# Substitutions in a minibinder against the Tf2-11 polyprotein

The target was the transposon Tf2-11 polyprotein from Vitis vinifera.

Target sequence: MDKTERKKVVGLLQPLPIPERPWESISMDFITGFPKVHDFKSIFVVVDRFSKYVVFIPAPDACPVEEAAKLFFNNVVKHFRLPRNIVTDRDARFTSRFWVELFKLLGSELKFSTTNHSQTDGQTKRINALLEEYLRHYVTAIQKNWVDLLDIAQLYYNLQKSSATGMSPFELAIGGG

Starting binder sequence: SILSKMRKTAKKIEKTPVNKANYKEGMSLLDELEKLTDEYAKQGGDESMKPLKKALSRYKKVVRRFAQ

All structures and effects were computed rather than measured, with each effect judged by comparing predicted interfaces.

## Design 1: K to Y at position 15

In the starting binder, K15 on helix 1 lay against the target's H79. Substituting Y had a large positive predicted effect. Y15 kept the contact with H79 and also reached the target's F80, so its ring probably suited this aromatic patch better than a flexible, charged chain. This design became the template, the base for further substitutions.

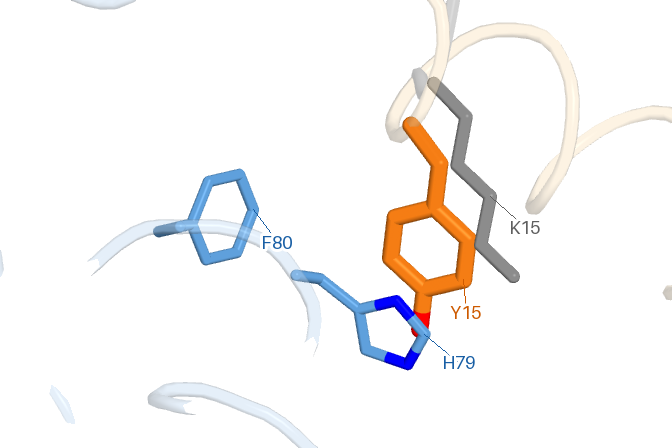
K to Y at position 15 near target H79 and F80, with the old side chain gray, the new one orange and target residues blue. Throughout, dashed lines are the polar contacts of just the one model drawn; some don't hold up in repeat predictions, and the text doesn't count them.

## Design 2: E to Y at position 14

The template's E14, on helix 1, hydrogen-bonded to the target's Y53, Q154 and N158 and rested against Q154 and L155. With Y in its place, predicted binding was much weaker. The binder could not be placed reliably, leaving no new contacts to interpret. The ring may have been too bulky for this partly polar site.

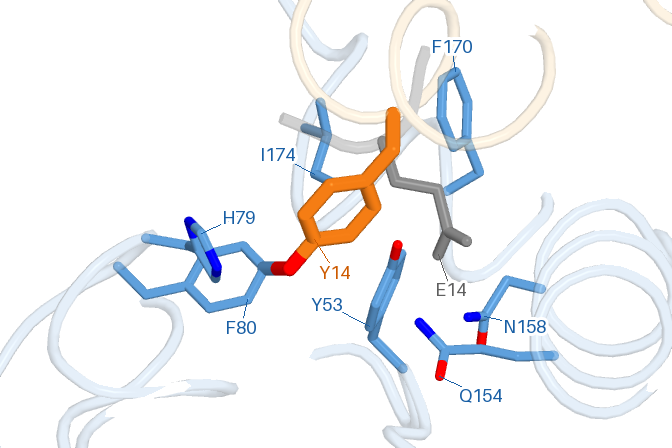
E to Y at position 14, with target residues including Y53, Q154 and N158.

## Design 3: D to A at position 46

D46, in a binder loop, only grazed the target's A141 and I142. The predicted effect of substituting A was strongly negative, and no dependable binding arrangement emerged. Such faint contacts did not explain the loss. D often stabilizes turns and helix starts, so its role may have been within the binder.

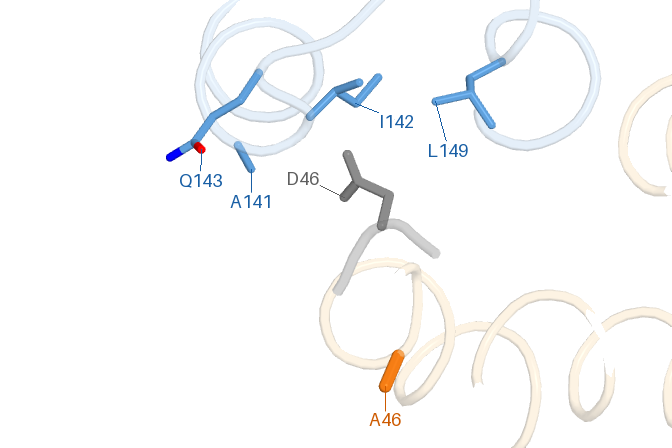
D to A at position 46, overlaid on the template's pose near target A141 and I142.

## Design 4: D to Y at position 46 and M to V at position 49

Both original residues made only marginal contact, loop residue D46 with the target's A141 and I142, and M49 on helix 3 with the target's L149. Predicted binding became far weaker, and the binder's position was uncertain. Losing D46 may have been enough, as in design 3, although the contribution of V49 was not isolated.

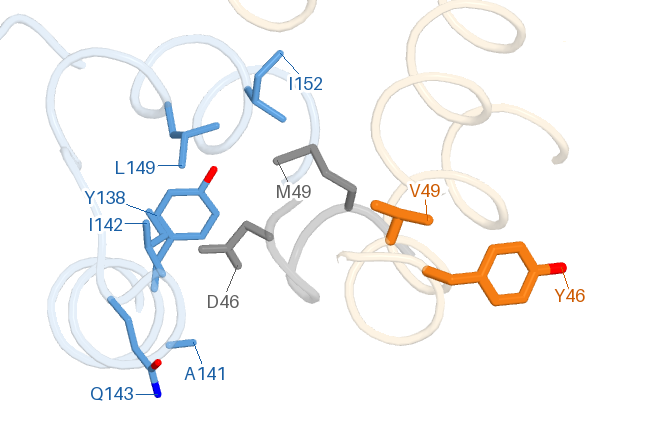
D to Y at position 46 and M to V at position 49, overlaid on the template's pose near target I142, L149 and I152.

## Design 5: R to E at position 7 and L to D at position 52

R7 on helix 1 formed salt bridges with the target's D148 and D151 and a hydrogen bond to the D148 backbone. L52 on helix 3 leaned on the target's Y156. Together, the substitutions had a large negative predicted effect.

E7 still touched the target and bonded to its backbone, but brought a negative charge close to D151, which also lost its salt bridge to the binder's K11. D52 scarcely reached the target's Y156 and Q160. Charge repulsion and lost hydrophobic contact were both plausible causes.

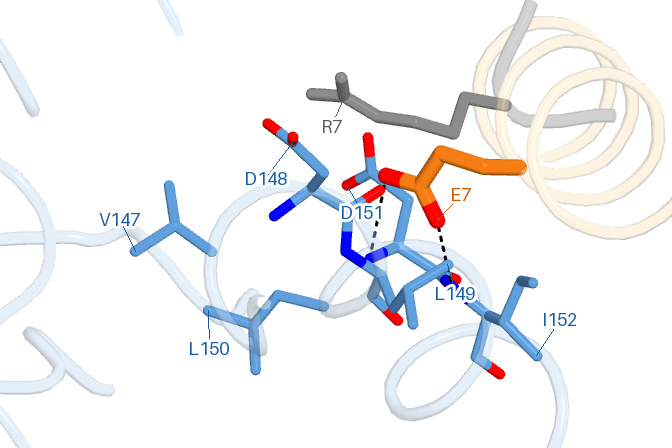
R to E at position 7, with target residues including D148, D151 and I152.

## Design 6: Y to S at position 15 and M to F at position 49

The template's Y15 contacted the target's H79 and F80, while M49 just brushed its L149. This pair of substitutions left predicted binding much weaker. S15 made no lasting target contact, whereas F49 settled against the target's L149 and I152. Losing the aromatic contact at position 15 probably mattered, though F49 could also have carried a cost.

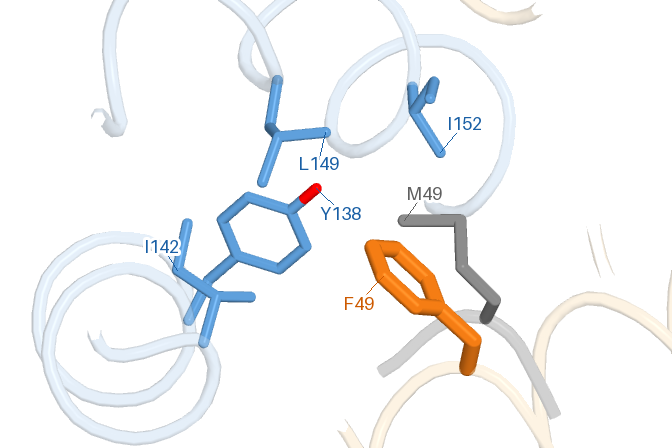
M to F at position 49, near target Y138, I142, L149 and I152.

## Design 7: R to K at position 7 and E to L at position 14

On helix 1, R7 had paired with the target's D148 and D151, and E14 had hydrogen-bonded to its Y53, Q154 and N158. The predicted effect was negative. K7 stayed against D148 and L14 against the target's Q154 and L155, but the salt bridges and hydrogen bonds of both positions were gone. Simple contact apparently did not make up for those polar bonds.

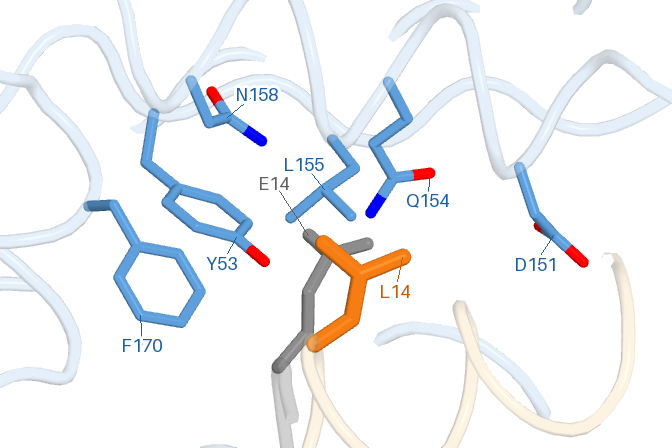
E to L at position 14, with target residues including Y53, Q154 and L155.

## Design 8: E to Y at position 14 and R to I at position 58

E14 supplied hydrogen bonds to the target's Y53, Q154 and N158. R58, on helix 3, bonded to the backbone of the target's L159 and formed a salt bridge with its E171. Replacing both made predicted binding far weaker, with no trustworthy placement of the binder. Y14 alone had done the same, so little could be inferred about I58.

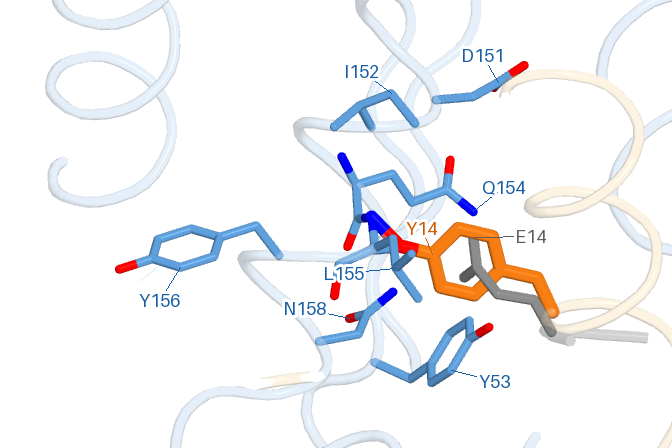
E to Y at position 14, with target residues including Y53, Q154, L155 and N158.

## Design 9: D to L at position 46

Here L replaced the binder's D46, at the fringe of the target's A141 and I142. A large negative predicted effect followed, and the complex could not be modelled with confidence. A, Y and L had now all accompanied this result, suggesting that the loop needed something specific to D, perhaps its charge or hydrogen bonding.

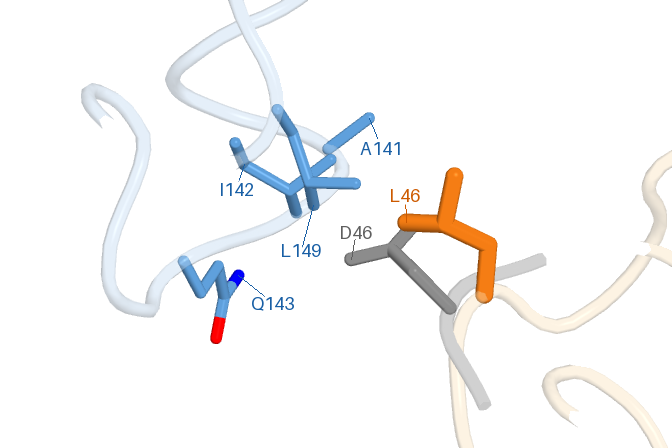
D to L at position 46, near target A141, I142, Q143 and L149.

## Design 10: K to Y at position 11

K11 on helix 1 formed a salt bridge with the target's D151. Predicted binding was much weaker with Y there. Y11 instead lay against the target's H79 and hydrogen-bonded to it, and the binder's E14 gained a bond to the backbone of the target's L155. These additions may not have offset the removal of a positive charge beside an acidic patch.

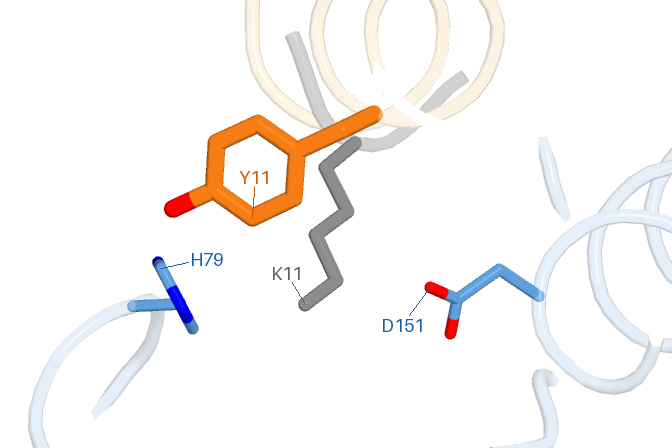
K to Y at position 11, with target H79 and D151.

## Design 11: E to N at position 14 and A to E at position 55

The template's E14 bonded to the target's Y53, Q154 and N158, and A55 on helix 3 sat against its Y156 and L159. The combined predicted effect was positive, and this design became the template, carrying Y15, N14 and E55.

N14 lay against the target's Q154 and L155, bonded through its own backbone to Y53, and bonded to the backbone of the target's D151. E55 kept the contacts of A55 and added the target's Q160. Elsewhere, the binder's A10 and L52 gained contact with the target's I152 and L155, respectively, while K11 lost its salt bridge. The helices may have seated more closely, but neither substitution could be credited alone.

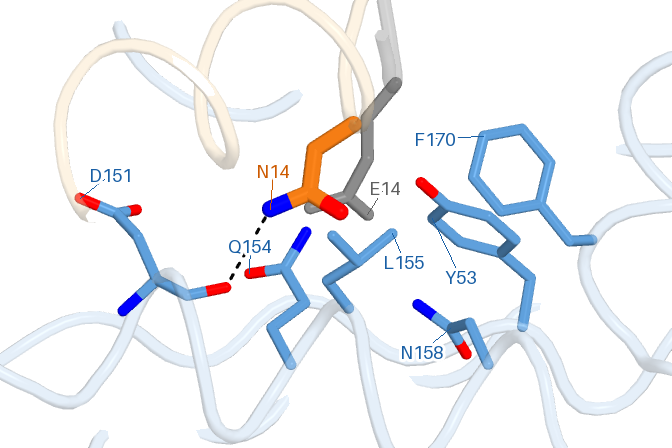
E to N at position 14, with target residues including Y53, D151, Q154 and L155.

## Design 12: N to Y at position 14

In the new template, N14 linked to the target's Y53 and D151 and touched Q154 and L155. Substituting Y weakened predicted binding greatly. Y14 kept the backbone bond to Y53 and the Q154 contact but lost the other two, and the contacts recently gained by the binder's A10 and L52 disappeared. The large ring probably held the binder away from the surface.

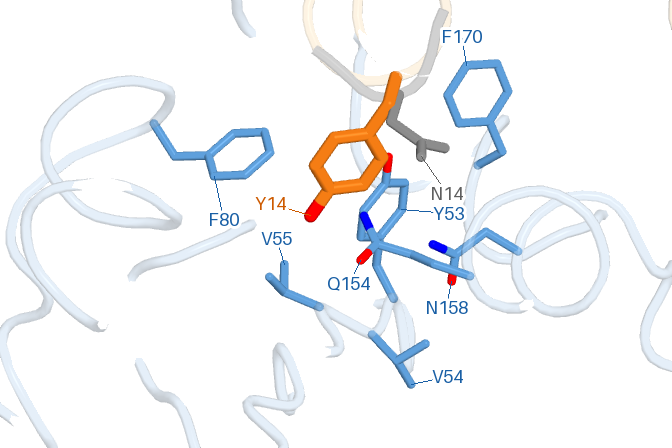
N to Y at position 14, with target residues including Y53, F80 and Q154.

## Design 13: Y to R at position 15 and E to I at position 55

Y15 rested on the target's H79 and F80, and E55 on its Y156, L159 and Q160. For this pair, the predicted effect was strongly negative. R15 hydrogen-bonded to the target's N75 and H79 but did not touch F80, and I55 did not reach Q160. The binder's I13 and L52 also lost contact with the target's F170 and L155, respectively. Looser hydrophobic packing may have contributed, driven by either substitution or both.

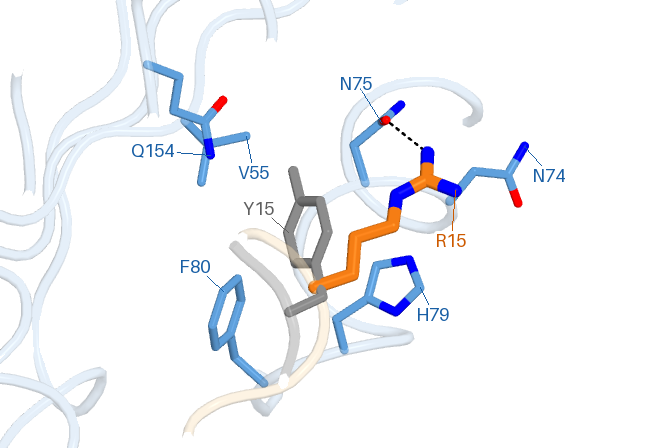
Y to R at position 15, with target residues including N75, H79 and F80.

## Design 14: N to S at position 14 and Y to R at position 15

N14 met the target's Y53, D151, Q154 and L155, and neighbouring Y15 covered its H79 and F80. Predicted binding was essentially unchanged, and the template was kept.

S14 retained only the backbone bond to Y53. R15 again bonded to the target's N75 and H79, and the binder's K11 regained its salt bridge with D151. These polar gains may have balanced the lost packing. R15 was thus tolerable in this setting, hinting that I55 had been costly in design 13 or that S14 compensated here.

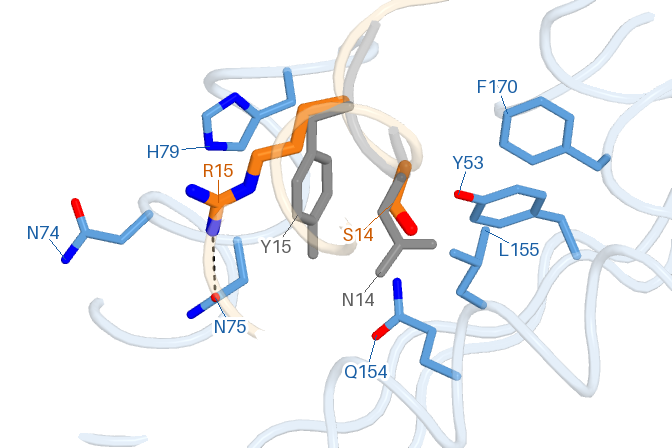
N to S at position 14 and Y to R at position 15, with target residues including Y53, N75 and H79.

## Design 15: V to K at position 18 and P to W at position 51

V18, in a binder loop, made glancing contact with the target's I174, and P51 on helix 3 lay against its Y156. Predicted binding came out far weaker. Yet K18 reached the target's F170, A173 and I174, and W51 still met Y156, so the contacts did not account for the result. A charge on a hydrophobic patch, or the loss of a helix-shaping proline, might have been responsible.

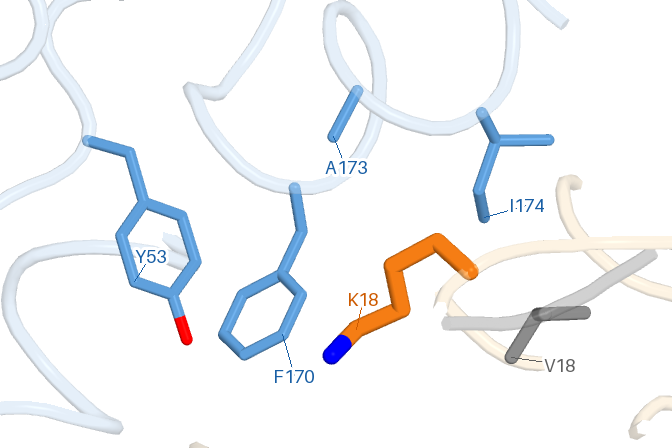
V to K at position 18, near target Y53, F170, A173 and I174.

## Design 16: I to L at position 13 and M to D at position 49

I13 on helix 1 touched the target's L155 and F170, and M49 on helix 3 touched its I152. The substitutions had a negative predicted effect. L13 kept only L155, D49 had no persistent target contact, and the binder's L52 lost L155. Both substitutions appeared to thin the hydrophobic interface, though their shares could not be separated.

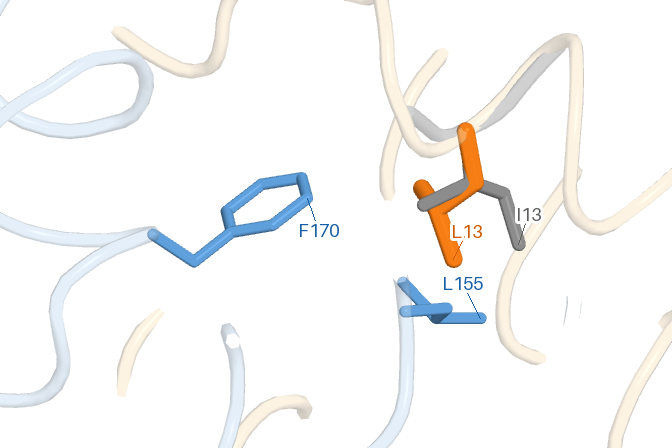
I to L at position 13, with target L155 and F170.

## The final design

Design 11 was the best overall, with much stronger predicted binding than the start. It carried K to Y at position 15, E to N at position 14 and A to E at position 55, and its interface was modelled with confidence.

Final binder sequence: SILSKMRKTAKKINYTPVNKANYKEGMSLLDELEKLTDEYAKQGGDESMKPLKKELSRYKKVVRRFAQ

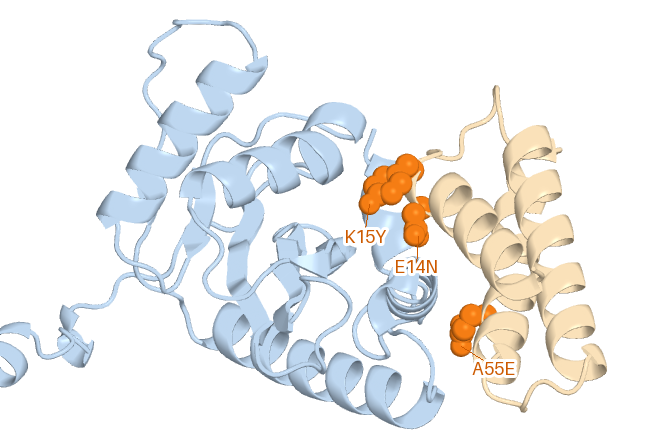
The final complex, with the target pale blue, the binder pale orange and the side chains that differ from the start as orange spheres.

## What the predictions favored

The predictions favored two binder helices covering the target's hydrophobic I152, L155, Y156, L159 and F170. The binder supplied A10 and I13 from helix 1, and M49, P51, L52 and Y59 from helix 3. At the edges, the best design had positively charged R7 and K11 facing the target's D148 and D151, and E55 reaching its Q160.

The clearest single gain was an aromatic side chain at binder position 15, against the target's H79 and F80, although R was tolerated there alongside S14. Position 14 suited a polar residue, with compact N doing best in combination with E55. Loop position 46 favored D despite its minimal target contact.

The predictions argued against Y at binder positions 11 and 14 and against hydrophobic replacements for D46. Less certainly, because the evidence came from paired substitutions, they also disfavored an acid at position 7 and charged side chains facing hydrophobic target surface at positions 18, 49 and 52.